Changing a minibinder against a rhodanese domain-containing protein

The target is a rhodanese domain-containing protein from Bdellovibrionota, or possibly one domain of it.

Target sequence: MEIVPSKVAGWIEQNKEFNFLDVRRDDEREKSTLGGFHIPLHELEARYQELPRDKKPLIIYCHHGVRSLYATQFLKYHGYDALSLAGGIDLWSQEIDPSIPRY

Starting binder sequence: MTEEERKQVELAAFDMVAMLEGAENDPELMADIEFMARQGAGKLAAKLLDNMSDEELEALIEKAKKRLKAMGLTFSEYMAKRKKEAQ

Structure prediction before any mutation:
Amino acid sequence: MEIVPSKVAGWIEQNKEFNFLDVRRDDEREKSTLGGFHIPLHELEARYQELPRDKKPLIIYCHHGVRSLYATQFLKYHGYDALSLAGGIDLWSQEIDPSIPRY
Amino acid sequence: MTEEERKQVELAAFDMVAMLEGAENDPELMADIEFMARQGAGKLAAKLLDNMSDEELEALIEKAKKRLKAMGLTFSEYMAKRKKEAQ
Repeated sequence: MEIVPSKVAGWIEQNKEFNFLDVRRDDEREKSTLGGFHIPLHELEARYQELPRDKKPLIIYCHHGVRSLYATQFLKYHGYDALSLAGGIDLWSQEIDPSIPRY
Repeated sequence: MTEEERKQVELAAFDMVAMLEGAENDPELMADIEFMARQGAGKLAAKLLDNMSDEELEALIEKAKKRLKAMGLTFSEYMAKRKKEAQ
């Protein structure tokens, strides 16, 4: 259900293919980002079909990892290989990439 | 927030915490995920969670953790109770 930042960072070093999905609000996306697809949580039910069905892991993130848990449950139900980024972008900034702003 | 809205967001928090803490040991995990997804308010719960501050979200999760611990149920037992109550 969850994946820790260090494991995802390892995937990046290994050139493993995966997708990020940011479920934060538009204003939060403007403050910082890990990239990837962006669908705010309140829009997810209407828009999840925009996401590719490419069999890659889908790593869902938000600010602290709470909203992304809800999104992960929803997306697993719809057949995605979904995992929630533990601690969100905030923990990623602390443990992986300090250049990413914290807010 | 209305009483019904509060109940929906608290139920979502229970399901999230239960899944986080116990789903790895659940032999029926995909069926339980499907059940939880169908029982949620969907658009309403997502809207409510998306409008909560980080502090409110953390408090919500902490409250859910304390209540689930007090129940003393495994994830499988929690899911059995949830399914029975939905009937």

All structures and shifts in binding described here are computed predictions, not measurements.

The reference is the best design so far, initially the starting binder. If we change its L to E at position 49, do we lose affinity?

Result: Yes, predicted affinity falls sharply. In the reference, L49 on helix 3 rests against the target's L41 and Y70. The mutant has no reliable bound structure, probably because a charge is costly to bury against these hydrophobic side chains.

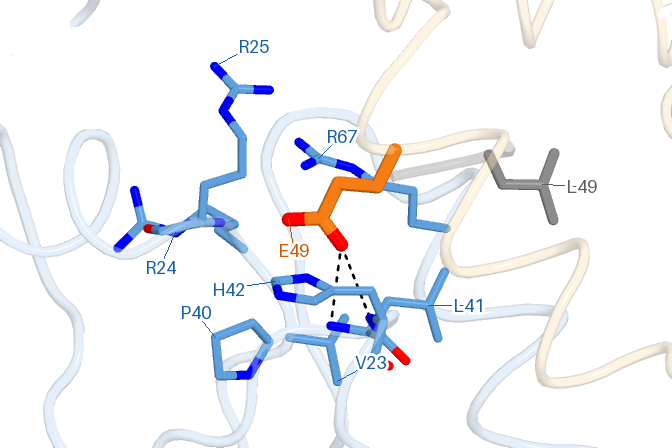
L to E at position 49 near target L41, H42 and R67, with the old side chain gray, the new one orange and target residues blue. Here and below, any dashes link polar atoms that lie close in one sampled model; the text counts only contacts that most of the models share.

How's binding affected by I to A at position 61?

Result: Very negatively, in the prediction. I61 on helix 4 meets the target's V66, and with alanine the complex cannot be modelled convincingly. A methyl group may be too short to cover that valine.

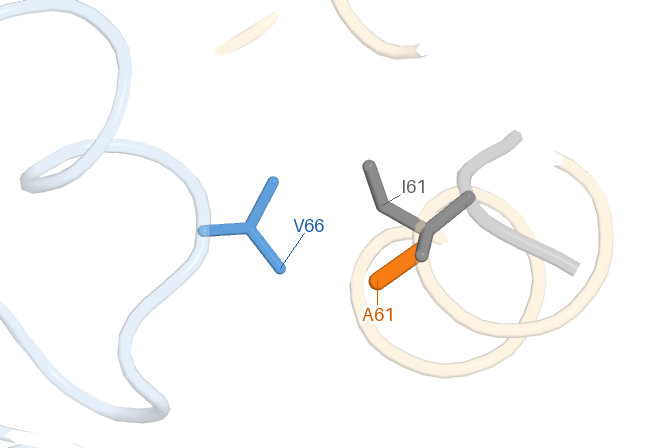
I to A at position 61, beside target V66.

What's M to N at position 19 likely to do to binding?

Result: Likely diminish it. M19 on helix 1 touches the target's M1 and Q73. Asparagine keeps both and hydrogen-bonds to Q73, but binder L20 loses target L69 and binder I33 loses target K76. The new bond apparently cannot replace the lost nonpolar packing.

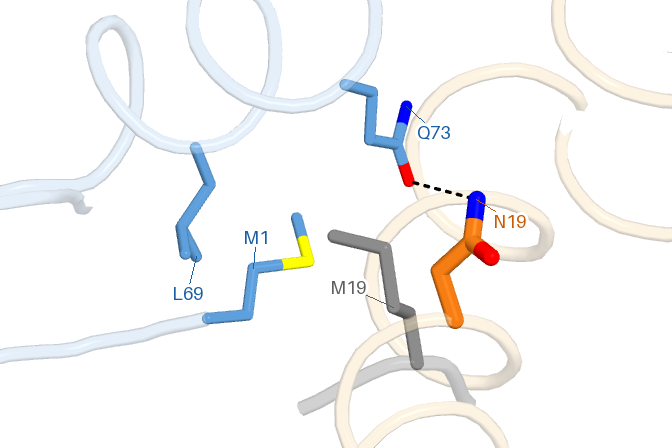
M to N at position 19, with target M1, L69 and Q73.

If we change M to N at position 16, do we lose affinity?

Result: Yes, modelled affinity falls. M16 on helix 1 lies against the target's L69 and Y70. Asparagine keeps L69 and hydrogen-bonds to target Q73, which binder M36 now also touches, but it gives up Y70. Hydrophobic coverage again seems worth more than a polar bond.

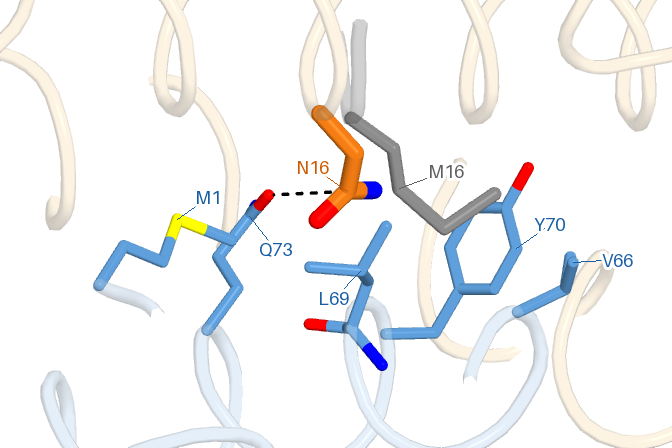
M to N at position 16, with target L69, Y70 and Q73.

How's binding affected by L to F at position 57?

Result: Negatively, and by a wide predicted margin. L57 on helix 4 nestles against the target's V66 and R67. Phenylalanine yields no trustworthy binding arrangement, suggesting that being hydrophobic is not enough and that the ring fits poorly.

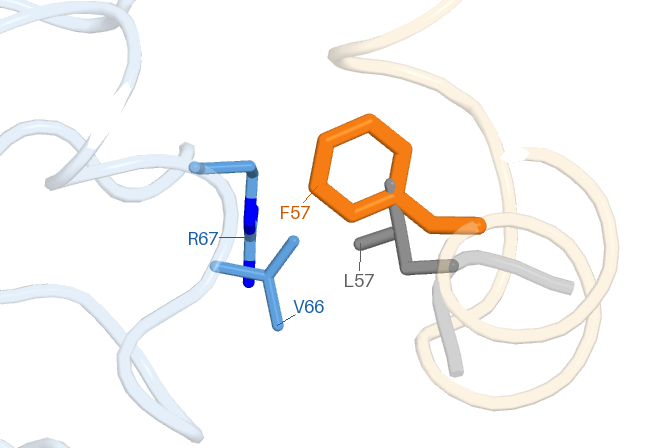
L to F at position 57, beside target V66 and R67.

What are M to I at position 16 and R to I at position 38 likely to do to binding together?

Result: Likely nothing much, so neither is kept. I16 preserves the contacts with target L69 and Y70. On helix 2, R38 only grazes target Y77, whereas I38 packs against it and F74. Elsewhere, the binder gains contacts with target M1 and L69 while losing some with E2, K76 and Y77. These may cancel, though the two changes cannot be judged separately.

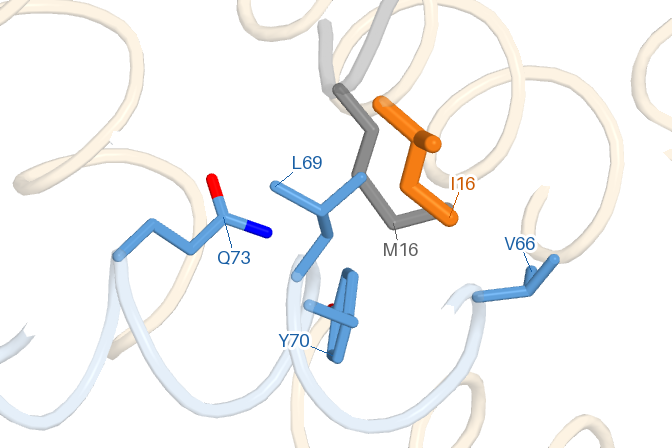
M to I at position 16, with target V66, L69, Y70 and Q73.

If we change L to I at position 57, do we lose affinity?

Result: Yes, computed affinity drops steeply. Leucine's fit against target V66 and R67 gives way to an uncertain placement of the binder. Isoleucine is the same size but branches nearer the backbone, so shape probably matters here.

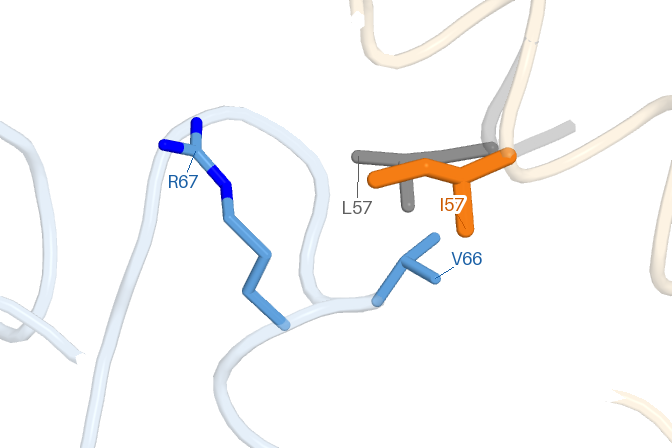
L to I at position 57, beside target V66 and R67.

How's binding affected by M to L at position 16 together with L to V at position 57?

Result: Very negatively, as modelled. The original residues cover target L69 and Y70, and V66 and R67, respectively, and the mutant has no dependable bound structure. Earlier losses at 57 make valine the suspect, but its effect is not isolated.

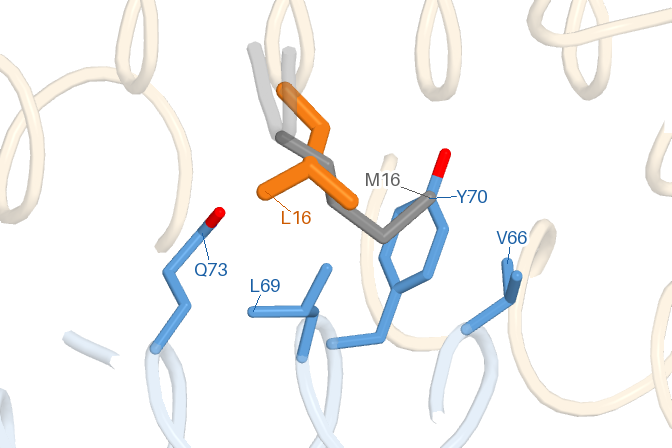
M to L at position 16, with target V66, L69, Y70 and Q73.

What's L to E at position 57 likely to do to binding?

Result: Likely diminish it greatly. Glutamate could in principle pair with target R67, but no credible complex emerges. As with the other replacements, leucine's particular fit against R67 and V66 seems hard to reproduce.

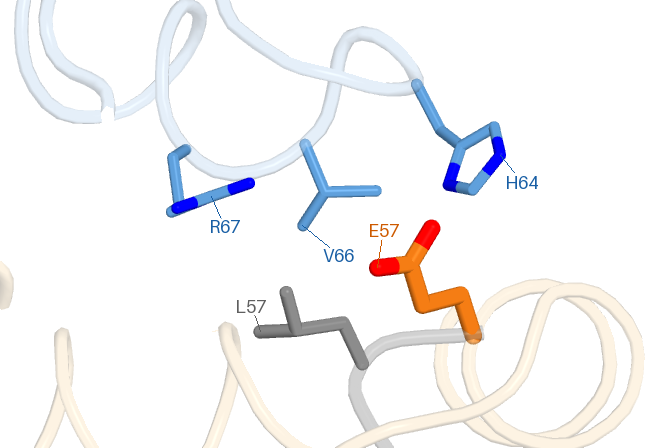
L to E at position 57, with target H64, V66 and R67.

If we change D to P at position 50, do we lose affinity?

Result: Yes, a large loss is predicted. D50 on helix 3 touches target L41 and H42, hydrogen-bonds to H42, forms a salt bridge with R67 and bonds through its backbone to R25. Proline leaves the binder's placement unresolved, perhaps because it distorts the helix and cannot hydrogen-bond through its side chain.

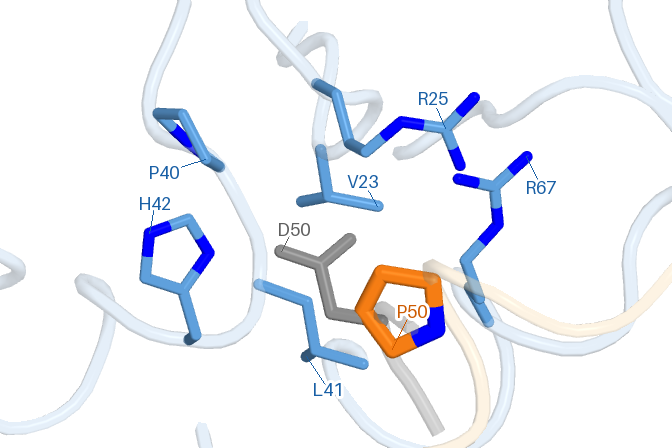
D to P at position 50, with target R25, L41, H42 and R67.

How's binding affected by D to S at position 50?

Result: Positively, in the prediction, and this mutant becomes the reference. Serine keeps the backbone bond to target R25 and still touches and hydrogen-bonds to H42. It gives up L41, the bond to H42's backbone and the R67 salt bridge, so the contacts alone do not explain the gain. A small, neutral group may be cheaper to bury.

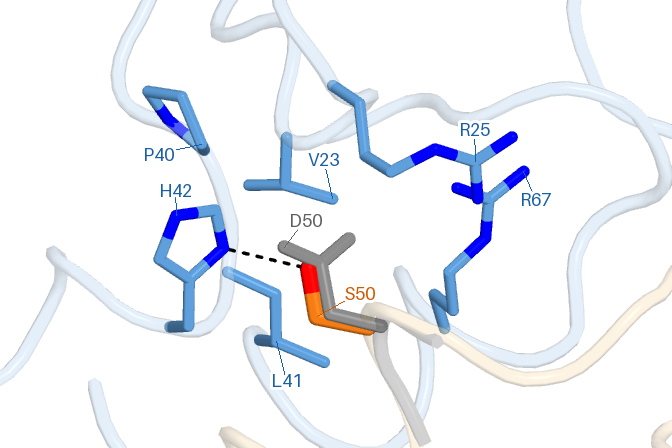
D to S at position 50, with target R25, L41, H42 and R67.

What's K to P at position 43 likely to do to binding?

Result: Likely nothing, and the reference stands. K43 on helix 3 hardly reaches target E45, while proline sits against it. That extra contact seems to add little.

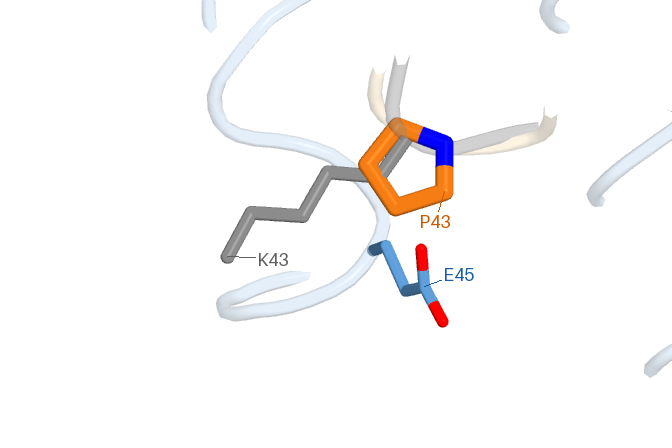
K to P at position 43, beside target E45.

If we change A to V at position 46, do we lose affinity?

Result: Yes, predicted affinity falls. A46 on helix 3 touches target L41 and Y70, but valine keeps only L41. Binder G42 and A45 also lose Y70, and I33 loses target K76. The added bulk plausibly pushes the helix off the tyrosine.

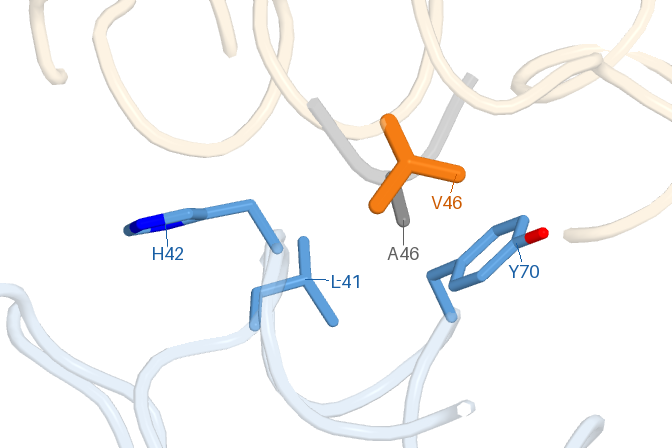
A to V at position 46, with target L41, H42 and Y70.

How's binding affected by E to D at position 58?

Result: It isn't, really, in the model, so E58 stays. Either acid on helix 4 hydrogen-bonds to target H64. In the mutant, binder D54 also lies near the like-charged target E28, with no evident net cost.

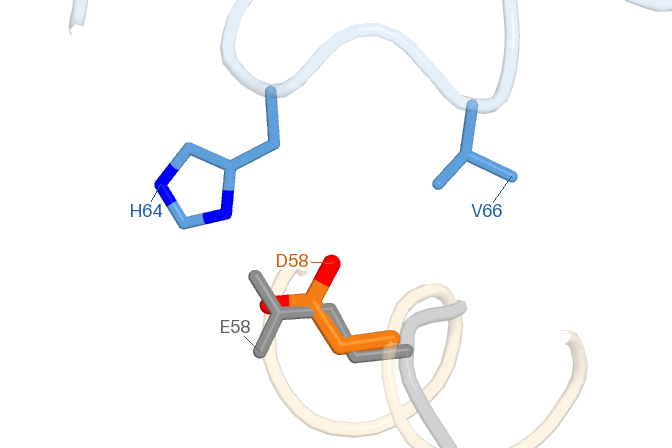
E to D at position 58, with target H64 and V66.

What's S to W at position 50 likely to do to binding?

Result: Likely diminish it severely. Tryptophan presses against target R25, L41 and H42 but forfeits serine's hydrogen bonds to R25 and H42. Binder A12, M16 and I33 also lose target Y70, Q73 and K76, respectively, suggesting that the large ring displaces the binder.

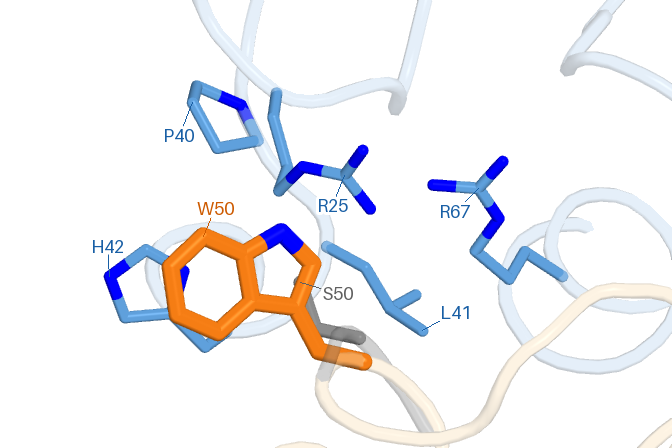
S to W at position 50, with target R25, L41, H42 and R67.

If we change D to L at position 15 and L to R at position 20, do we lose affinity?

Result: No, we are predicted to gain it, and both changes join S50 in the reference. On helix 1, L15 packs against target Q73, which aspartate only brushes. R20 drops leucine's contact with target M1, keeps E2 and L69, and adds a salt bridge to E2. Binder M16 gains target V66, and M19 gains L69 and a backbone bond to M1, though M16 loses Q73 and binder I33 loses K76 and Y77. Better packing and charge pairing may both help, but neither change is tested alone.

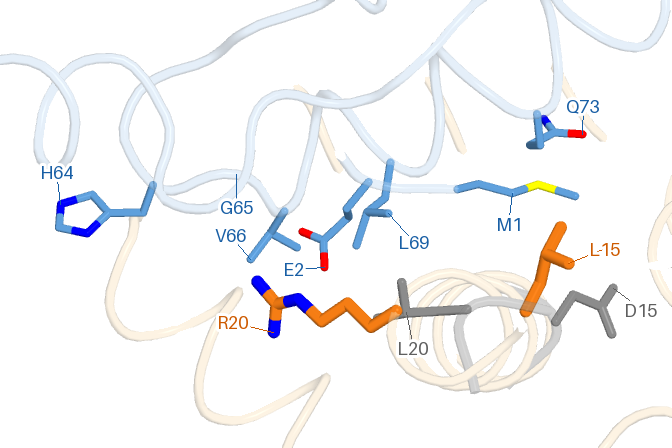
L to R at position 20 and D to L at position 15, with target M1, E2, L69 and Q73.

How's binding affected by G to L at position 42?

Result: Positively, as computed, and the change is kept. G42 on helix 3 hydrogen-bonds to target Y70 through its backbone. Leucine retains that bond and adds side-chain packing against the tyrosine, which probably explains the gain. It may also steady the helix.

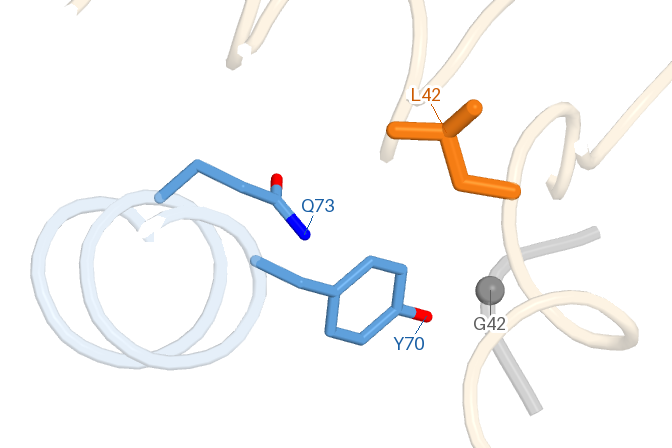
G to L at position 42, with target Y70 and Q73.

This mutant is the best overall. It carries L15, R20, L42 and S50, has a confidently modelled interface and is predicted to bind far better than the starting design.

Final binder sequence: MTEEERKQVELAAFLMVAMREGAENDPELMADIEFMARQGALKLAAKLLSNMSDEELEALIEKAKKRLKAMGLTFSEYMAKRKKEAQ

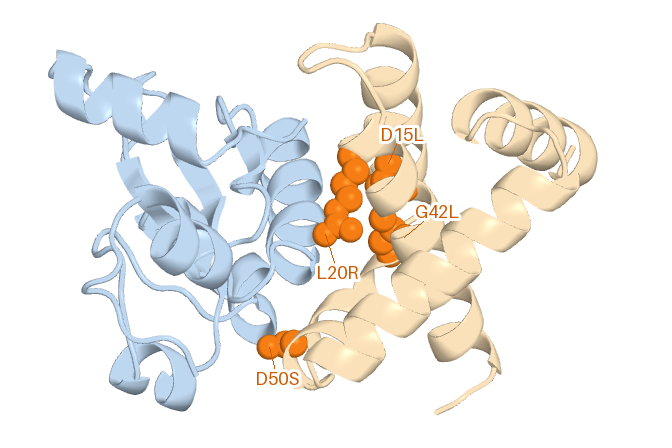
The final complex, with the target pale blue, the binder pale orange and the side chains that differ from the start as orange spheres.

The predictions favor close-fitting nonpolar coverage of the target's V66, L69 and Y70. On the binder, that means leucine at 42 and 49 and a small alanine at 46 around Y70, a hydrophobic residue such as methionine at 16, and leucine at 57 and isoleucine at 61 against V66. Methionine at 19 extends the packing to target M1 and Q73.

Beside the target's R25 and H42, the predictions favor a small, neutral hydrogen-bonding residue, serine, at binder position 50. Leucine at 15 against target Q73 and arginine at 20 opposite target E2 are favored as a pair. Either acid serves at 58, facing target H64.

They argue against charge at 49, asparagine at 16 or 19, shrinking 61, enlarging 46, proline or tryptophan at 50, and every replacement tried for leucine at 57.